# Designing a nanobody against a Microbacterium cyclophilin-like protein

The target is a cyclophilin-like domain-containing protein from Microbacterium, possibly a single domain of it.

Target sequence: MVTLMLDSGHLEIVLSGAEKALAFRKRNVTLDRAAISRVQLTDDPWTWLRGVRSPGTFIPATLAIGTWRYAGGKDFAVIRKNRPGVVIDLEGDAEFQRLVLGTRHGEALVRALRVDAGDDPTDVVELASS

Starting nanobody: EVQVVESGGGLVQPGGSLRLSCAASGFTSGYEVNSYGWYRQAPGNQHERVAIINRGGKTDYPDSVKGRFTISRDNAKNTGYLQMNSLKSEDTAVYYCATKLISSSYGLYKYWGQGTQVTVSS

Folding the sequences together gives this model.
């Protein structure tokens, strides 16, 4: 399950070394907080995938990690089996138009987004509990 | 249905002032306005954020307007304001308000207004 780190300007999706390898990425995915236009909780992240994997790892019903491309842009996914998740839509010139993330911490993310975080990145679970 | 409505635009001479308003309505009681943002777009340009105010009242401005523009909010009216002073011809644009509505049970949703024209004519 990915770790979500929030500061005053950014939301960072922290990938493990294995997740980075499966996603064909060297770095975490970092989002501009101001570019986030929608955060929606879902019981089935799989239904939110669109387009085709390019690049990434896809094992039907088991794992989707990486980039999904379509005519309007590209999305980033980290989906494992039957885990619930969050769908994050972005606007502007963001690298990804949507992130589909399997996590049990979707409500914690929404609660953390209510507050101004400081300059030091902090886990959304810690922010949501204060 | 959620609505975001801007008002207060118009024609003003350089050095003048305008106050824009952004009224948010049509959302259910489980939601609150988490932030107001003002953006502007001149012809041929991408939109530029010129002010944001969060739930706690913290503000942020780019250098191009810092010291001249002031964002504020009235939570009882679900309305945000942009006071624009010392206006310059470069400030001529359509000004858009965006609101972020948030509910811990349902999520976060950004809504845009239709825009209001501000023209600074020398």
């Amino acid at each position: 399950m990915v770790t979500l780190m929030l500061d005053s300007g950014h939301l960072e999706i922290v990938l493990s070394g294995a997740e980075k390898a499966l996603a064909f990425r060297k770095r975490n995915v970092t989002l501009d907080r101001a570019a986030i236009s929608r955060v929606q909780l879902t019981d089935d992240p799989w239904t939110w995938l669109r387009g085709v994997r390019s690049p990434g790892t896809f094992i039907p019903a088991t794992l989707a990690i990486g980039t999904w491309r379509y005519a309007g842009g590209k999305d980033f996914a980290v989906i494992r089996k039957n885990r619930p998740g969050v769908v994050i839509d972005l606007e502007g010139d963001a690298e990804f138009q949507r992130l589909v993330l399997g996590t049990r911490h979707g409500e914690a993310l929404v609660r953390a987004l209510r507050v101004d975080a400081g300059d030091d990145p902090t886990d959304v679970v810690e922010l949501a509990s204060s | 249905e959620v609505q975001v409505v801007e008002s207060g635009g118009g024609l003003v001479q350089p050095g003048g002032s305008l106050r824009l308003s952004c009224a948010a309505s049509g959302f259910t009681s489980g939601y609150e306005v988490n932030s107001y943002g003002w953006y502007r777009q001149a012809p041929g340009n991408q939109h530029e954020r010129v002010a944001i105010i969060n739930r706690g009242g913290k503000t942020d401005y780019p250098d191009s307007v810092k010291g001249r523009f002031t964002i504020s909010r009235d939570n009882a009216k679900n309305t945000g304001y942009l006071q624009m002073n010392s206006l310059k011809s470069e400030d001529t644009a359509v000004y858009y308000c965006a609101t972020k509505l948030i509910s811990s049970s349902y999520g976060l949703y950004k809504y845009w207004g239709q825009g209001t024209q501000v023209t600074v004519s020398s």

The site on the target combines a strand carrying Ser37, Arg38 and Val39 with a helix carrying Val110, Leu113 and Arg114, flanked by the acidic loop residues Glu91 and Asp116. Numbering is sequential along each chain and follows no antibody scheme. All structures and effects on binding are computed, not measured.

## 1. Lysine 110 to glutamate

In the nanobody's CDR3, Lys110 pairs its backbone with target Ser37 and forms a salt bridge with Glu91. With glutamate here, predicted affinity decreases. The backbone pairing survives, and binder Lys100 gains a hydrogen bond to target Ala34, but the new carboxylate lies near Glu91, probably turning attraction into repulsion. The starting design remains the current lead.

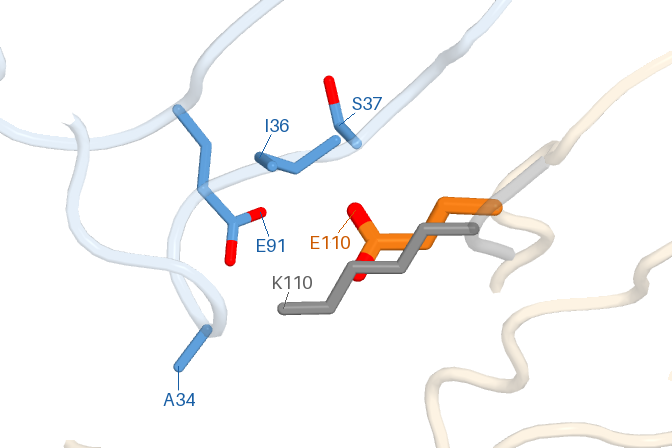
Lysine 110 (gray) to glutamate (orange), with target Ala34, Ile36, Ser37 and Glu91 in blue. In every panel, a dashed line is a polar contact in that particular model; the discussion ignores those that don't recur across predictions.

## 2. Glutamate 32 to tryptophan, glycine 107 to valine

Binder Glu32, in CDR1, forms a salt bridge with target Arg114, while Gly107 in CDR3 grazes target Val39 and Val110. The pair is predicted to be very harmful and is dropped. The variant cannot be placed reliably on the target. Losing the salt bridge is a plausible cause, though neither mutation is tested alone.

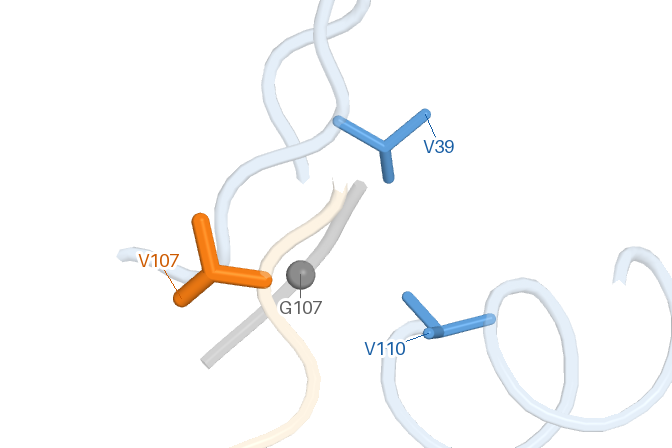
Glycine 107 to valine, beside target Val39 and Val110.

## 3. Asparagine 54 to arginine, isoleucine 102 to glycine

Asn54 in CDR2 hydrogen-bonds to target Asp116, and Ile102 in CDR3 rests against target Val110, Leu113 and Arg114. Together, these mutations are predicted to impair binding severely, so the current lead stands. No dependable binding geometry emerges. Arginine could in principle pair with Asp116, but it may be too long here, and glycine removes the hydrophobic side chain that covers the helix.

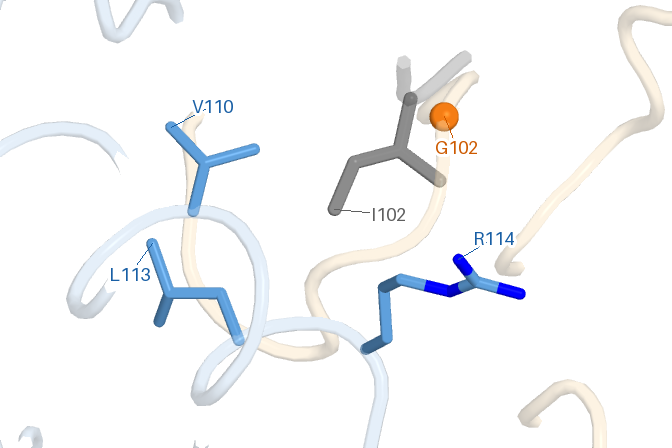
Isoleucine 102 to glycine, superimposed on the current lead's pose, with target Val110, Leu113 and Arg114.

## 4. Leucine 108 to phenylalanine, tyrosine 109 to aspartate

Binder Leu108 pairs its backbone with target Val39 and nestles against Val39 and Leu113. Its neighbor Tyr109 lies along target Arg38. The variant is computed to be highly unfavorable and is set aside. Its placement is uncertain, but since aspartate should complement Arg38 in charge, crowding by the phenylalanine ring is a reasonable suspicion.

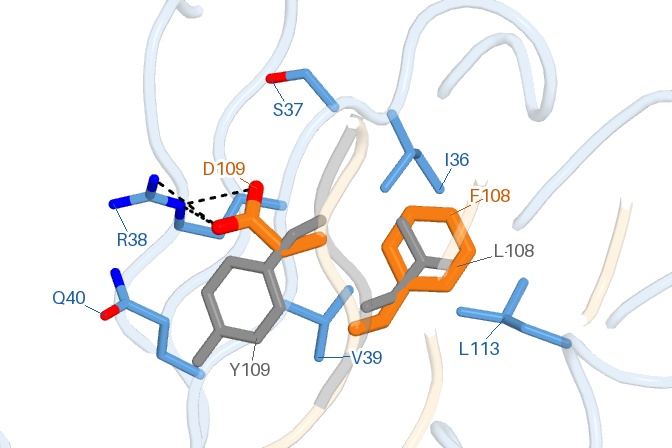
Leucine 108 to phenylalanine and tyrosine 109 to aspartate, with target Ile36 through Gln40 and Leu113.

## 5. Asparagine 34 to tryptophan, arginine 55 to glutamine

Asn34 in CDR1 hydrogen-bonds to the backbone of target Leu113, and Arg55 in CDR2 sits near the similarly charged target Arg114. Predicted affinity decreases sharply, and neither mutation is kept. The complex is too uncertain for its contacts to be read. Any relief of repulsion by glutamine may be outweighed by putting a bulky indole where a small amide meets the backbone.

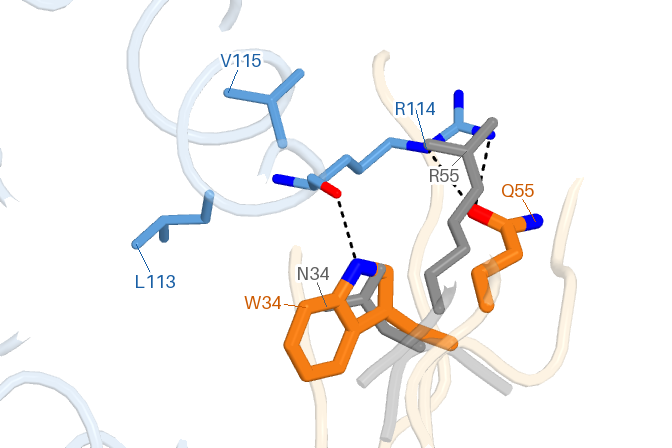
Asparagine 34 to tryptophan and arginine 55 to glutamine, near target Leu113, Arg114 and Val115.

## 6. Leucine 108 to tryptophan

This variant changes only binder Leu108, which contacts target Val39 and Leu113. The predicted effect is strongly negative, so leucine stays. There is no reliable pose to inspect, but this result and variant 4 suggest that the space suits a branched aliphatic side chain better than an aromatic ring.

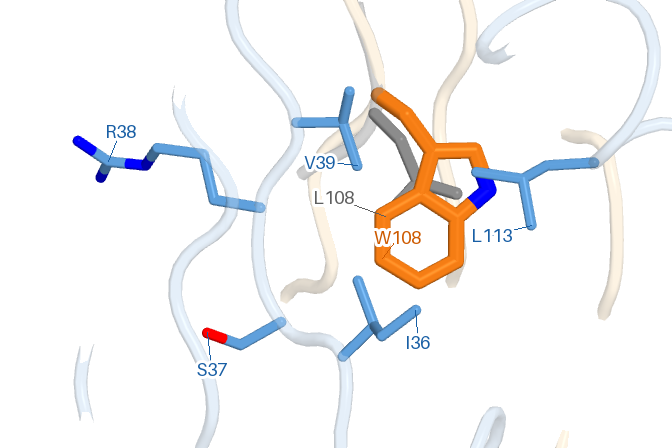
Leucine 108 to tryptophan, with target Ile36 through Val39 and Leu113.

## 7. Asparagine 54 to methionine, glycine 107 to tyrosine

Binder Asn54 supplies a hydrogen bond to target Asp116, and binder Gly107 only brushes target Val39 and Val110. This combination is predicted to impair binding greatly and is discarded. The nanobody finds no well-defined position. Methionine cannot reproduce the amide's hydrogen bond, and tyrosine may be too large, but the two effects cannot be separated.

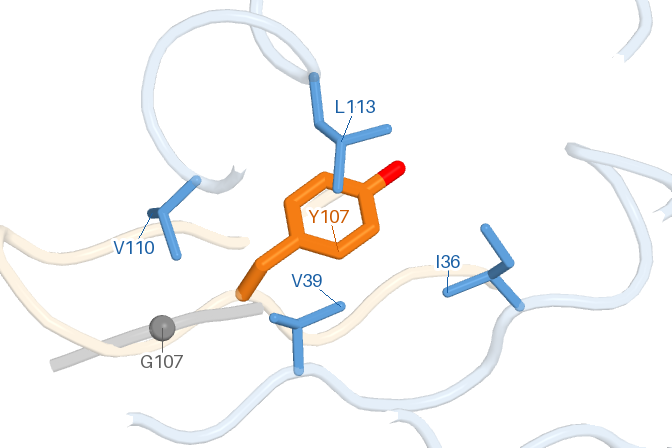
Glycine 107 to tyrosine, among target Ile36, Val39, Val110 and Leu113.

## 8. Asparagine 54 to histidine, serine 104 to aspartate

Binder Asn54, the partner of target Asp116, now changes along with CDR3 Ser104, which touches target Arg111. The pair is predicted to be harmless but no real help, and the current lead is unchanged. His54 leans on Asp116, while Asp104 keeps the Arg111 contact and adds a salt bridge to target Arg114. That bridge may simply offset the lost hydrogen bond.

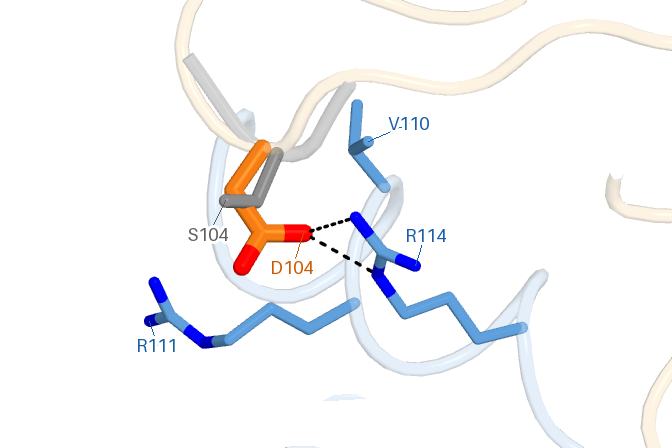
Serine 104 to aspartate, with target Val110, Arg111 and Arg114.

## 9. Lysine 100 to glutamine

Lys100 in CDR3 hydrogen-bonds to the backbone of target Arg33 and Ile36. Predicted affinity increases, making this variant the current lead.

Glutamine keeps both bonds. Elsewhere, binder Arg49 gains a salt bridge with target Asp32, binder Ile52 meets target Ala34, and binder Lys58 hydrogen-bonds to target Ser8. Binder Ser104 and Leu108 lose contact with target Arg111 and Leu113, respectively. A neutral amide probably satisfies the backbone without the cost of partly burying a charge.

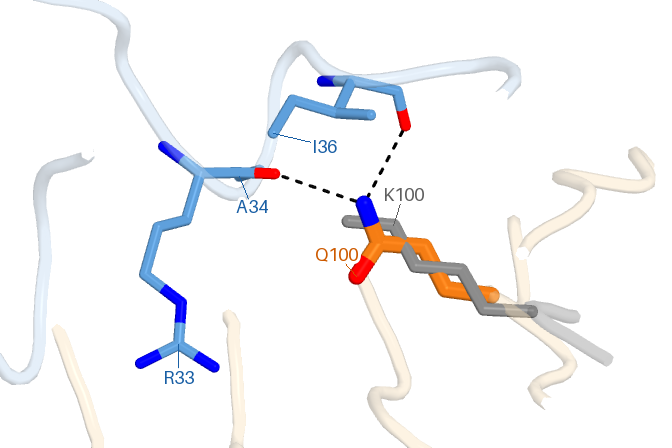
Lysine 100 to glutamine, beside target Arg33, Ala34 and Ile36.

## 10. Tyrosine 31 to tryptophan, tyrosine 109 to glutamate

Tyr31 in CDR1 has no consistent target contact, whereas binder Tyr109 now lies against target Arg38 and Gln40. The variant is computed to be favorable, and both mutations join the current lead. Glu109 gives up Gln40 but stays against Arg38 and forms a salt bridge with it. Trp31 still makes no lasting contact, so the charge pair is the likelier explanation, although it is not isolated.

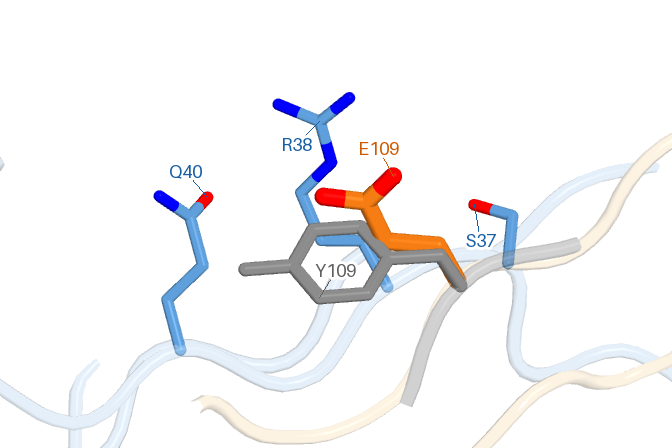
Tyrosine 109 to glutamate, with target Ser37, Arg38 and Gln40.

## 11. Aspartate 60 to threonine, glycine 107 to isoleucine

Asp60 in CDR2 makes no persistent contact with the target, and binder Gly107 skims target Val39 and Val110. The predicted effect is positive, and this variant becomes the current lead.

Neither new side chain adds appreciable contact. However, binder Tyr106 now reaches target Leu41 and Glu107, and the backbone of binder Gly57 bonds to target Asp116. Binder Lys58 and Ile102 let go of target Ser8 and Val110, respectively. Replacing glycine may stiffen CDR3 in a shape that seats Tyr106, though Thr60 could also contribute.

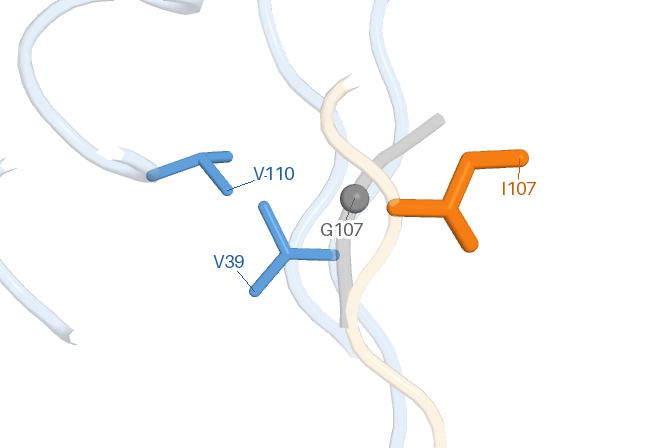
Glycine 107 to isoleucine, near target Val39 and Val110.

## 12. Tyrosine 106 to glycine, glutamate 109 to asparagine

Binder Tyr106 spans target Leu41, Glu107, Val110 and Arg111, while binder Glu109 pairs with target Arg38. Predicted affinity decreases steeply, and the current lead is retained. Both replacements make only glancing contact, and binder Gly57 loses its bond to target Asp116, although binder Lys58 regains target Ser8. The likely cost is losing the ring's packing and the salt bridge together.

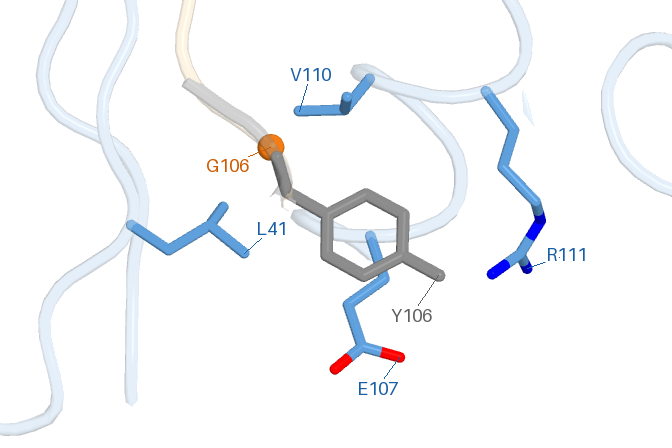
Tyrosine 106 to glycine, with target Leu41, Glu107, Val110 and Arg111.

## 13. Isoleucine 102 to leucine, tyrosine 106 to phenylalanine

Binder Ile102 sits on target Leu113 and Arg114, and binder Tyr106 covers target Leu41 and the adjacent helix. These conservative mutations are computed to be very unfavorable and are not adopted. Leu102 keeps Arg114 but loses Leu113, while Phe106 retains the tyrosine's partners. Altered branching or the missing hydroxyl may matter, but the contacts hardly explain so large an effect.

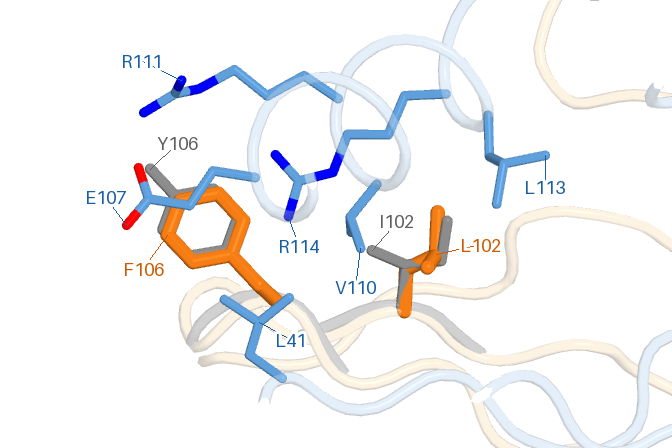
Tyrosine 106 to phenylalanine and isoleucine 102 to leucine, with target Leu41, Glu107, Val110, Arg111, Leu113 and Arg114.

## 14. Arginine 55 to tryptophan, tyrosine 106 to leucine

Binder Arg55 now rests against target Arg114 despite their like charges, and its backbone bonds to target Asp116. Binder Tyr106 reaches from target Leu41 to the helix. Mutating both is predicted to be severely harmful, so the current lead holds. Trp55 still meets Arg114, but the backbone bonds from binder positions 55 and 57 to Asp116 disappear, and Leu106 misses Leu41. These losses probably outweigh any relief of repulsion.

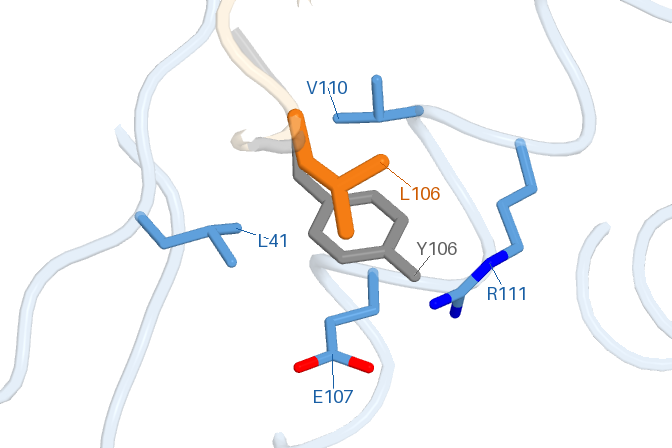
Tyrosine 106 to leucine, beside target Leu41, Glu107, Val110 and Arg111.

## 15. Asparagine 34 to tyrosine, lysine 110 to arginine

Binder Asn34 bonds to the backbone of target Leu113. Binder Lys110 bonds to the backbone of target Ala34 and Ser37 and pairs with Glu91. The predicted effect is large and negative, and neither mutation is carried forward. No trustworthy arrangement results. Arginine preserves the charge, so suspicion falls on the ring at position 34, as in variant 5, though the broader guanidinium may also fit poorly.

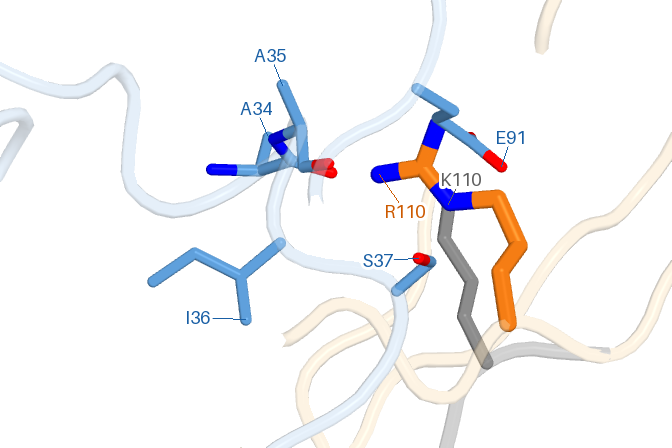
Lysine 110 to arginine, superimposed on the current lead's pose, with target Ala34 through Ser37 and Glu91.

## The final design

Variant 11 is the best overall, with a confidently modelled interface and a large increase in predicted affinity over the start. It carries tyrosine 31 to tryptophan, aspartate 60 to threonine, lysine 100 to glutamine, glycine 107 to isoleucine and tyrosine 109 to glutamate.

Final sequence: EVQVVESGGGLVQPGGSLRLSCAASGFTSGWEVNSYGWYRQAPGNQHERVAIINRGGKTTYPDSVKGRFTISRDNAKNTGYLQMNSLKSEDTAVYYCATQLISSSYILEKYWGQGTQVTVSS

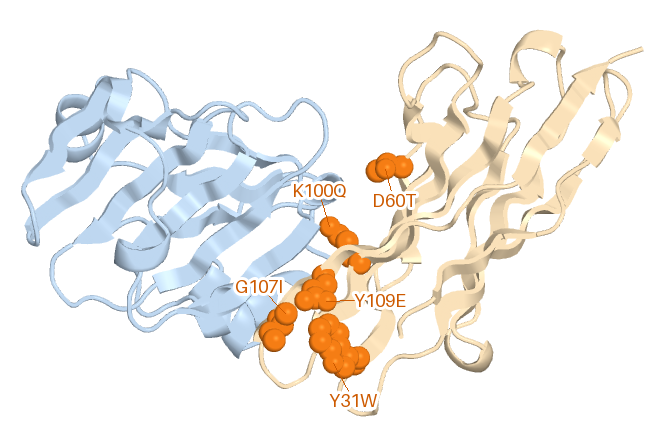
The final complex, with the target pale blue, the nanobody pale orange and side chains that differ from the start as orange spheres.

## What this target wants from a binder

The predictions favor a CDR3 that pairs its backbone with the target strand and matches the nearby charges. That means leucine at binder position 108 against target Ile36 and Val39, glutamate at 109 facing Arg38, and lysine at 110 facing Glu91. At binder position 100, they prefer a neutral amide for bonding to the target backbone.

Along the target helix, the favored binder residues are Ile102 and Tyr106 for packing, a compact Asn34 for the Leu113 backbone, and an acidic Glu32 for Arg114. The CDR2 backbone holds target Asp116.

The predictions argue against an acid at binder position 110 and aromatic rings at 108. From paired mutations only, they also discourage large rings at 34 and replacing Ile102 or Tyr106, even conservatively.